# A nanobody against a Pseudomonadota tail assembly chaperone

The starting design was a 114-residue nanobody lying across a largely helical face of its target, a tail assembly chaperone from Pseudomonadota. Structures and binding effects throughout were computed, and none was measured. Numbering runs sequentially along each chain, without an antibody scheme.

Target: MTDTQNKTAVAGADMAAFATRKTGNDGIRLSLSLPDGTPTDRYLVVRNFRSDAYRAKLAEIRERLAEGGKPTDAQREADRLSLIASLVAGWNFGTDCTQENVEAFLREAQLVAEQVDRVATDDDRFFGKGSSPSSSGSKVN

Starting nanobody: QVQLVESGGGLVQVGGSLRLSCVVSGSDFSRYDVGWYRQAPGKRREMVADIFFSGLLYYAGSVKGRFTISRDNAKKTSYLQMNNVKPEDTGVYYCRLSRFRDYWGQGTQVTVSS

The predicted pose of the binder on its target:
Amino acid sequence: MTDTQNKTAVAGADMAAFATRKTGNDGIRLSLSLPDGTPTDRYLVVRNFRSDAYRAKLAEIRERLAEGGKPTDAQREADRLSLIASLVAGWNFGTDCTQENVEAFLREAQLVAEQVDRVATDDDRFFGKGSSPSSSGSKVN
Amino acid sequence: QVQLVESGGGLVQVGGSLRLSCVVSGSDFSRYDVGWYRQAPGKRREMVADIFFSGLLYYAGSVKGRFTISRDNAKKTSYLQMNNVKPEDTGVYYCRLSRFRDYWGQGTQVTVSS
């Protein structure tokens, strides 16, 4: 027997252990505190920065810049905010979790924007020992 | 305790090249946007080039095609390669880390002579 059947079997289970796309896209819960540090029952679901949503927003901005735009300071800051907002997959606020609504929230909640950014780039939170892919939008403390 | 130290400035002839370096300590450099700004005598400080944490690149129109910003996260260093320099490129060049807070270096002088 050639190794063709082994390749097929190995491509299934063994290779799946290295996969990061689904876990990064599904995201993890980030519990929010008030600016004074007081814990709340509010949370965001934060994607990894390798997520499809983040990469799509990045490509969108890159394309706009390639069309010869002359970015202002305001446009650069808006681009930064849009990238951070694309990392939010969900929340337990009453408002729909759309790109536009997330941008509006993070524009006023600069400390939260920083947390989203730091969490999204912390691979251990997504792929480390004890991490959980159970980010379903349920409340987490 | 975040510190930014620029180097590589000096005198350069019109049409020449310089490479500026910015070495950063006391931060997680890889998570910040890095920019180069310049201030000519009597003018306000202006953006020259910006490279986001994400890799997005922004250039002032006056330097696009002549200057290249880059970063080496392992060395916590940003570079500004200045090619085909012009007299209007004369000024003090500052490195900036941004995203959450702004940190600035002390600057390095670039003087373009004819």

CDR2 supplied much of the interface, covering the target from Leu58 to Arg80. The target's Arg76 was surrounded by the nanobody's Tyr37, Met47, Asp50, Phe52 and Tyr58, with like-charged Arg96 nearby. CDR1 reached the target's Arg80, and CDR3 extended to its Glu114 and Asp117.

## Phe53Leu + Leu56Ser + Phe100Trp

Phe53 grazed the target's Tyr54, Asp117 and Thr121, Leu56 lay against its Leu58, Ile61 and Arg62, and Phe100 met its Glu114 and Asp117. The variant was predicted to bind much more weakly than the start and could not be placed reliably. Serine may have left a hydrophobic patch uncovered, though any of the replacements could have contributed.

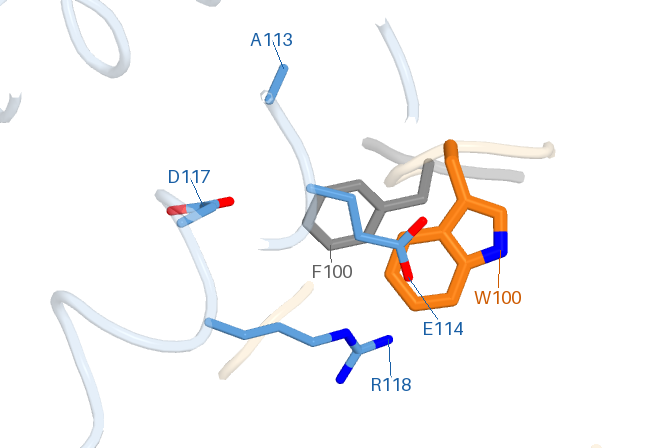
Phe100Trp laid onto the earlier pose near target Glu114 and Asp117, with the old side chain gray, the new one orange and target residues blue. In every panel, a dashed line is a polar contact in that particular model; the discussion ignores those that don't recur across predictions.

## Tyr58Phe

Tyr58 rested on the target's Leu65, Pro71 and Arg76 and hydrogen-bonded to its Asp79. Removing just the hydroxyl gave far weaker predicted binding and an uncertain pose. Phenylalanine cannot donate that hydrogen bond, which suggested that it helped anchor CDR2.

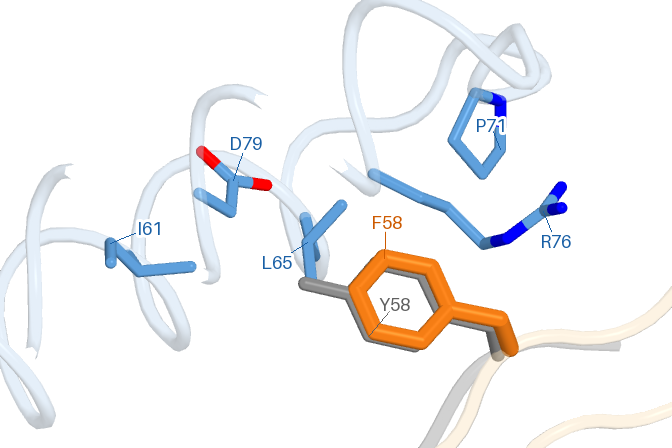
Tyr58Phe beside target Leu65, Pro71, Arg76 and Asp79.

## Tyr32Thr

Tyr32, in CDR1, had no persistent contact with the target. This variant was predicted to bind more tightly and became the running best. Threonine made no lasting contact either, so the benefit was presumably indirect, perhaps through loop shape.

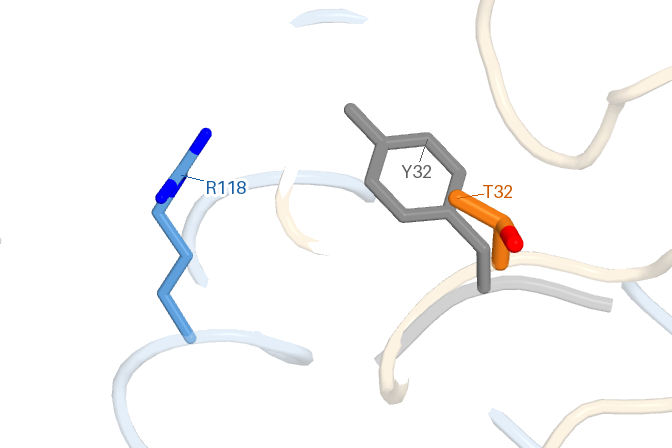
Tyr32Thr with target Arg118.

## Asp33Asn + Arg99Tyr + Phe100Tyr

Asp33 and Arg99 formed salt bridges with the target's Arg80 and Asp117, respectively, while Phe100 leaned on its Ile84, Ala113, Glu114 and Asp117. Predicted binding was weaker than for the running best. Tyr100 hydrogen-bonded to the target's Arg80 and the backbone of Ala113 and Glu114, but Asn33 and Tyr99 made only glancing contact. The new bonds apparently did not repay the lost charge pairs.

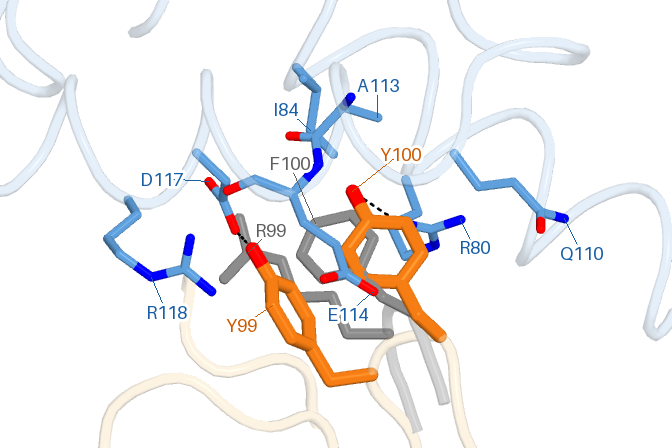
Phe100Tyr and Arg99Tyr near target Arg80, Ala113, Glu114 and Asp117.

## Asp50Glu + Arg99Ser + Phe100Glu

Asp50 paired with the target's Arg76, while Arg99 and Phe100 both met its Asp117. The model predicted much weaker binding and found no dependable arrangement. Removing a positive charge and adding a negative one beside the target's Glu114 and Asp117 probably hurt; the effect of lengthening Asp50 could not be separated.

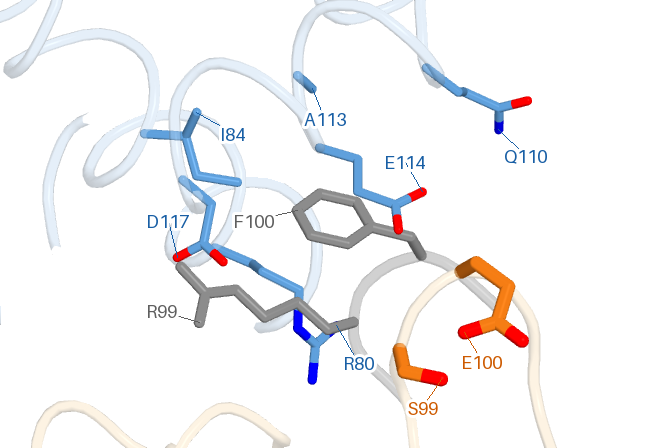
Phe100Glu and Arg99Ser laid onto the earlier pose near target Glu114 and Asp117.

## Tyr58Phe on the Thr32 background

In the running best, Tyr58 still hydrogen-bonded to the target's Asp79 and touched its Leu65, Pro71 and Arg76. Phenylalanine was again predicted to bind far more weakly. This time the ring could be seen holding its other contacts while losing Asp79, strengthening the case for the hydroxyl.

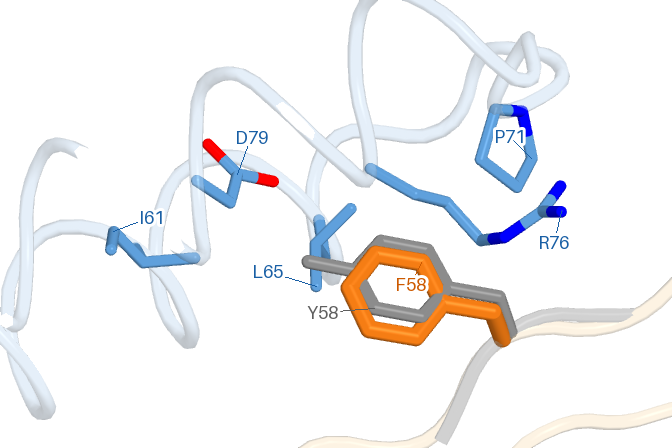
Tyr58Phe among target Leu65, Pro71, Arg76 and Asp79.

## Arg31Asn + Gly55Tyr

Arg31 hydrogen-bonded to the target's Thr121, close to its like-charged Arg118, and Gly55 brushed its Arg62. Much weaker binding was predicted, with the placement unresolved. Asparagine may have been too short, or tyrosine too bulky for the CDR2 turn.

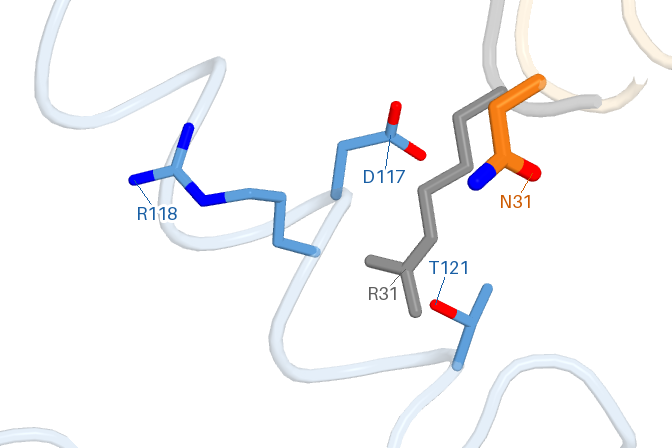
Arg31Asn near target Asp117, Arg118 and Thr121.

## Asp33Asn + Leu56Ser + Ser98Ala

Asp33 paired with the target's Arg80, which Ser98 only skimmed, and Leu56 covered its Leu58, Ile61 and Arg62. The variant was expected to bind far more weakly and had no trustworthy pose. Giving up a salt bridge and hydrophobic cover together was a plausible cause.

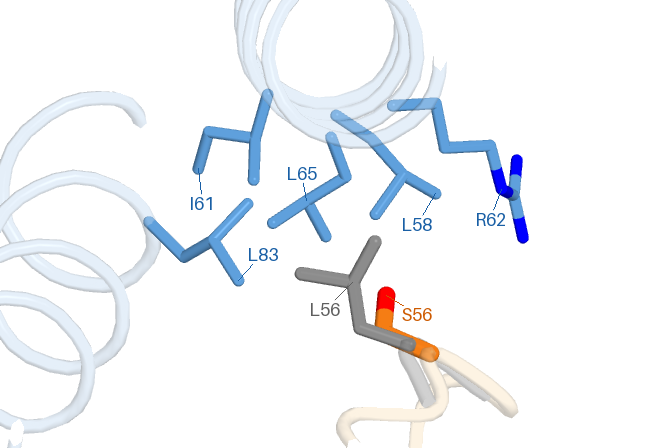
Leu56Ser laid onto the earlier pose by target Leu58, Ile61 and Arg62.

## Asp33Ile + Arg99Met

Asp33 and Arg99 held their salt bridges to the target's Arg80 and Asp117. With both replaced, predicted binding weakened sharply, and the model could not settle on a complex. Neither hydrophobic side chain could complement a charged partner, which likely mattered.

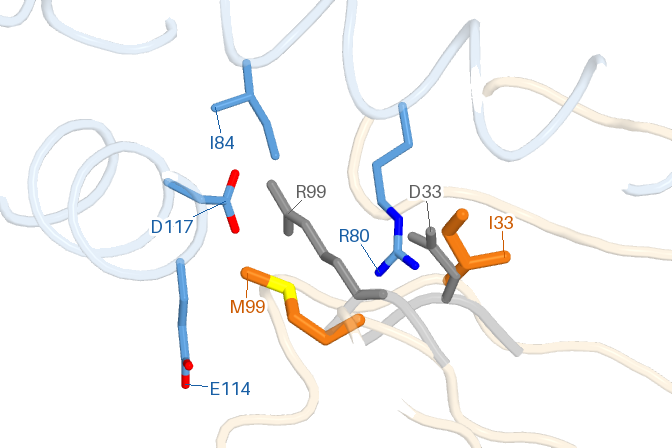
Arg99Met and Asp33Ile near target Arg80 and Asp117.

## Thr32Leu + Phe52Trp

Thr32 had no regular target partner, whereas Phe52 lay against the target's Arg76 and Arg80. The pair was predicted to bind much more tightly and became the running best.

Trp52 kept those contacts and also reached the target's Asp79 and Leu83, while Leu32 stayed out of steady contact. The nanobody's Arg31 traded its hydrogen bond to target Thr121 for contact with Phe49 and a salt bridge to Asp123, near like-charged Arg50. The nanobody's Tyr37 lost its bond to target Arg76. A broad indole suits flat arginine groups and their aliphatic stems, but neither replacement was tested alone.

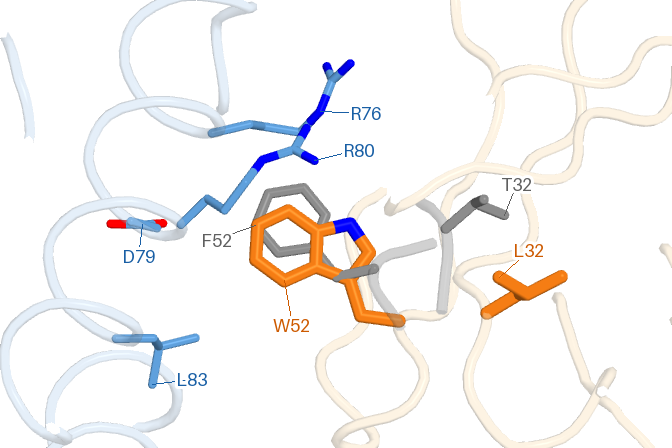
Phe52Trp and Thr32Leu with target Arg76, Asp79, Arg80 and Leu83.

## Leu56Phe + Leu57Ala + Phe100Glu

Leu56 sat against the target's Leu58, Ile61 and Arg62, Leu57 grazed its Leu65, and Phe100 now met its Asp117 and Arg118. Binding was computed to be far weaker, with no credible pose. A rigid ring at position 56 may have fitted poorly, or Glu100 may have repelled the target's Asp117.

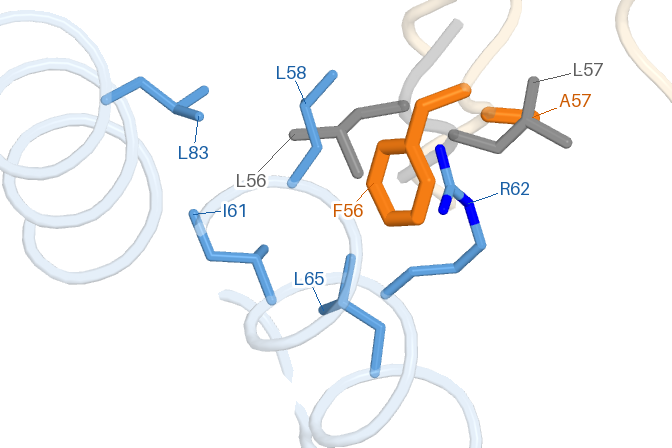
Leu56Phe and Leu57Ala laid onto the earlier pose near target Leu58, Ile61, Arg62 and Leu65.

## Leu57Ile

Leu57 made only light contact with the target's Leu65. Predicted binding was essentially unchanged, so the running best stood. Isoleucine touched the same residue just as lightly, consistent with a peripheral position.

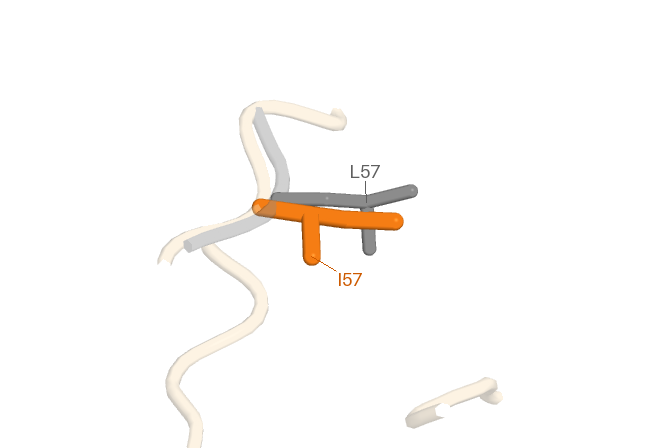
Leu57Ile, with no target residue close enough to draw.

## Asp33Asn + Ser54Asn + Leu57Ile

By now Asp33 had no stable target contact; Ser54 touched the target's Leu58, and Leu57 skimmed its Leu65. Tighter binding was predicted, and all three replacements entered the running best.

Asn54 lay against the target's Tyr54 and Leu58, hydrogen-bonded to that tyrosine, and made a backbone hydrogen bond to its Arg62. Asn33 remained unengaged and Ile57 peripheral. The longer amide at 54 was the likeliest contributor, although it was not isolated. Neutralizing Asp33 may have been tolerable because its salt bridge had already gone.

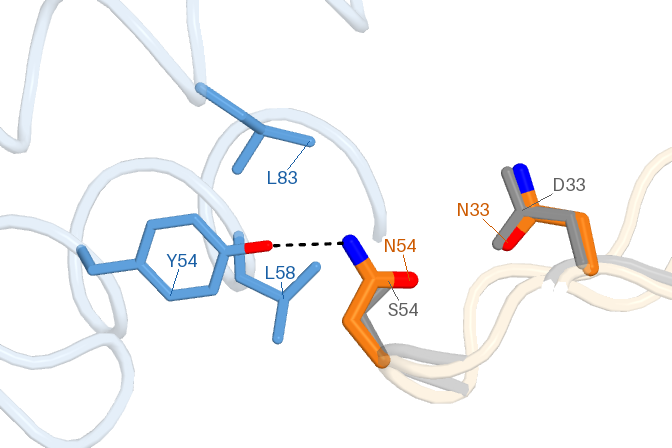
Ser54Asn and Asp33Asn with target Tyr54, Leu58 and Leu83.

## Arg31Tyr + Leu56Trp

Arg31 touched the target's Phe49, bonded to its Thr121 backbone and paired with its Asp123; Leu56 occupied its usual patch. The variant was predicted to bind much more weakly, and its position was indeterminate. Tyrosine forfeited the charge pair, and tryptophan may have crowded the target helix.

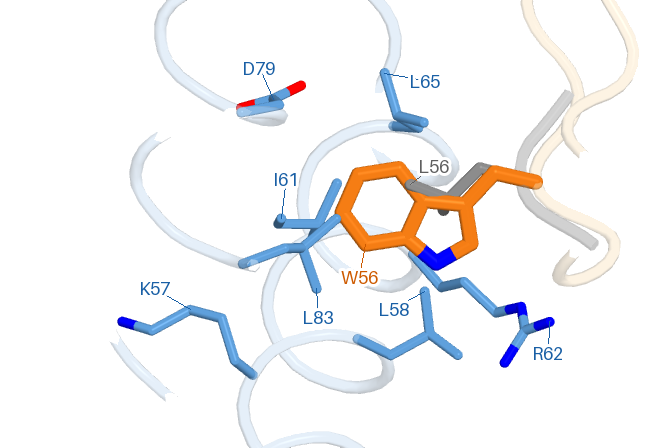
Leu56Trp laid onto the earlier pose against target Leu58, Ile61 and Arg62.

## Tyr58Trp + Arg99Ile

Tyr58 bonded to the target's Asp79, while Arg99 engaged its Asp117 and Thr121 through a salt bridge and hydrogen bonds. Far weaker binding was predicted, without a reliable structure. Isoleucine cannot make those polar interactions, and tryptophan probably could not reproduce the hydroxyl's geometry.

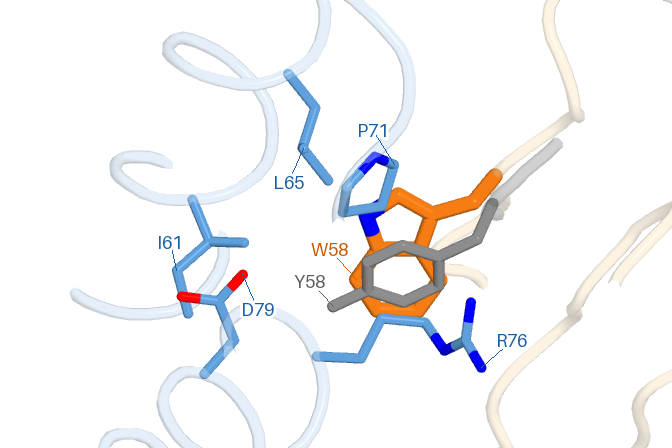
Tyr58Trp near target Leu65, Pro71, Arg76 and Asp79.

## Asn54Gln + Tyr58Arg

Asn54 engaged the target's Tyr54, Leu58 and Arg62, and Tyr58 its Leu65, Pro71, Arg76 and Asp79. Together the replacements were predicted to weaken binding greatly. Arg58 formed a salt bridge with target Asp79 but brought positive charge beside Arg76. Gln54 kept the bond to target Tyr54 and lost the backbone bond to Arg62, while the nanobody's Arg31 let go of Phe49 and Asp123. Repulsion and these losses probably outweighed the new bridge.

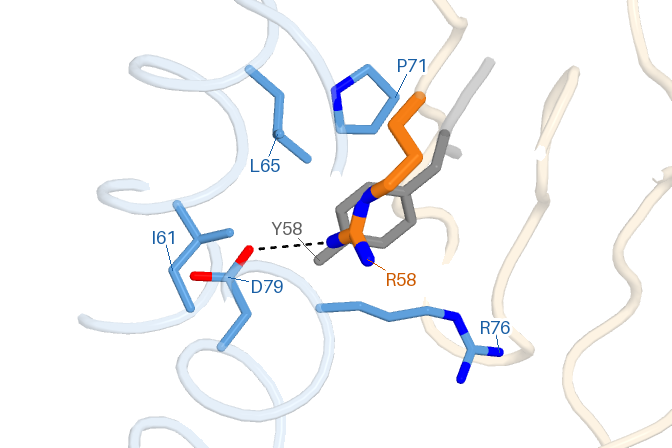
Tyr58Arg beside target Leu65, Pro71, Arg76 and Asp79.

## Phe53Glu + Gly55Leu

Phe53 rested on the target's Phe49 and Thr121, and Gly55 lightly met its Arg62. Here too, the prediction was for much weaker binding. Glu53 merely brushed target Tyr54, Leu55 added no real contact, and the nanobody's Arg31 lost its hold on Phe49 and Asp123. The ring may have supported this whole edge, although losing glycine could also have strained the turn.

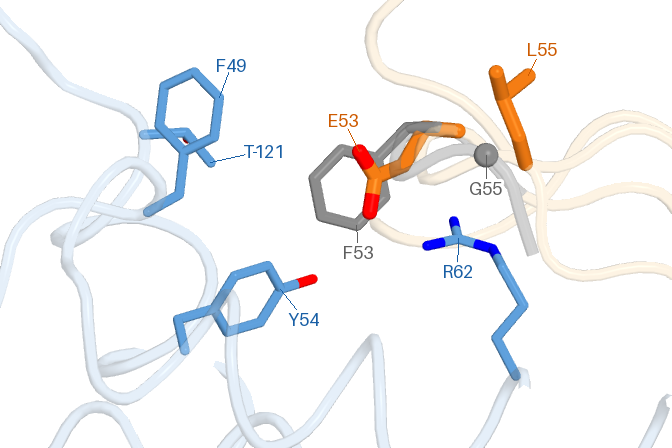
Phe53Glu and Gly55Leu near target Phe49, Tyr54, Arg62 and Thr121.

## Leu56Met

Leu56 still covered the target's Leu58, Ile61 and Arg62. Methionine was predicted to bind about as tightly and was not carried forward. It touched the same residues, with small rearrangements around the nanobody's Arg31 and Gly55, suggesting that a flexible hydrophobe of similar size sufficed.

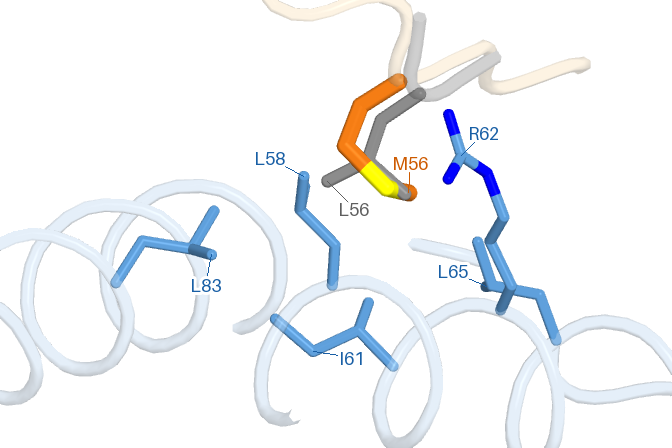
Leu56Met against target Leu58, Ile61 and Arg62.

## The final design and what the target favors

The best design overall carried Tyr32Leu + Asp33Asn + Phe52Trp + Ser54Asn + Leu57Ile. It had a confidently modelled interface and was predicted to bind much more tightly than the start.

Final nanobody: QVQLVESGGGLVQVGGSLRLSCVVSGSDFSRLNVGWYRQAPGKRREMVADIWFNGLIYYAGSVKGRFTISRDNAKKTSYLQMNNVKPEDTGVYYCRLSRFRDYWGQGTQVTVSS

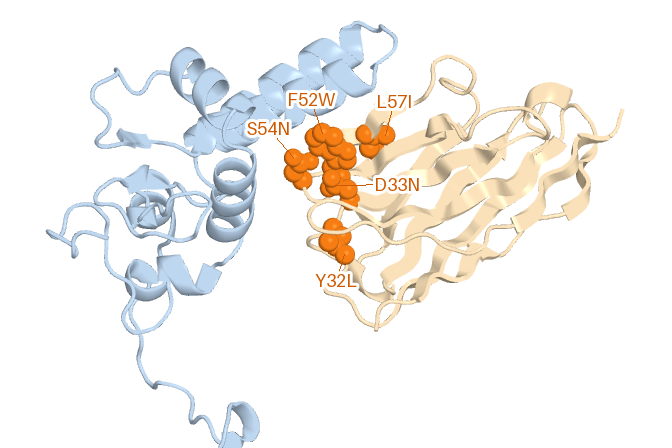
The final complex, with the target pale blue, the nanobody pale orange and side chains that differ from the start as orange spheres.

The predictions favored an interface built on CDR2. The clearest preference was for tyrosine at nanobody position 58, its hydroxyl reaching the target's Asp79. Tryptophan at 52 covered the target's Arg76 and Arg80, with Asp50 supplying a countercharge to Arg76. Position 56 suited leucine or methionine against the target's Leu58, Ile61 and Arg62, and asparagine at 54 offered hydrogen bonds beside that patch.

At the other edge, the favored design kept Phe53 against the target's Phe49, Arg31 and Arg99 opposite its Asp123 and Asp117, and an aromatic ring at 100. Position 32 seemed to act indirectly, and 57 accepted leucine or isoleucine.

The predictions argued most directly against removing the Tyr58 hydroxyl. On evidence from combined replacements only, they also disfavored serine or aromatics at 56, bulk at 55, arginine at 58, glutamate at 53 or 100, and loss of the arginine at 31 or 99.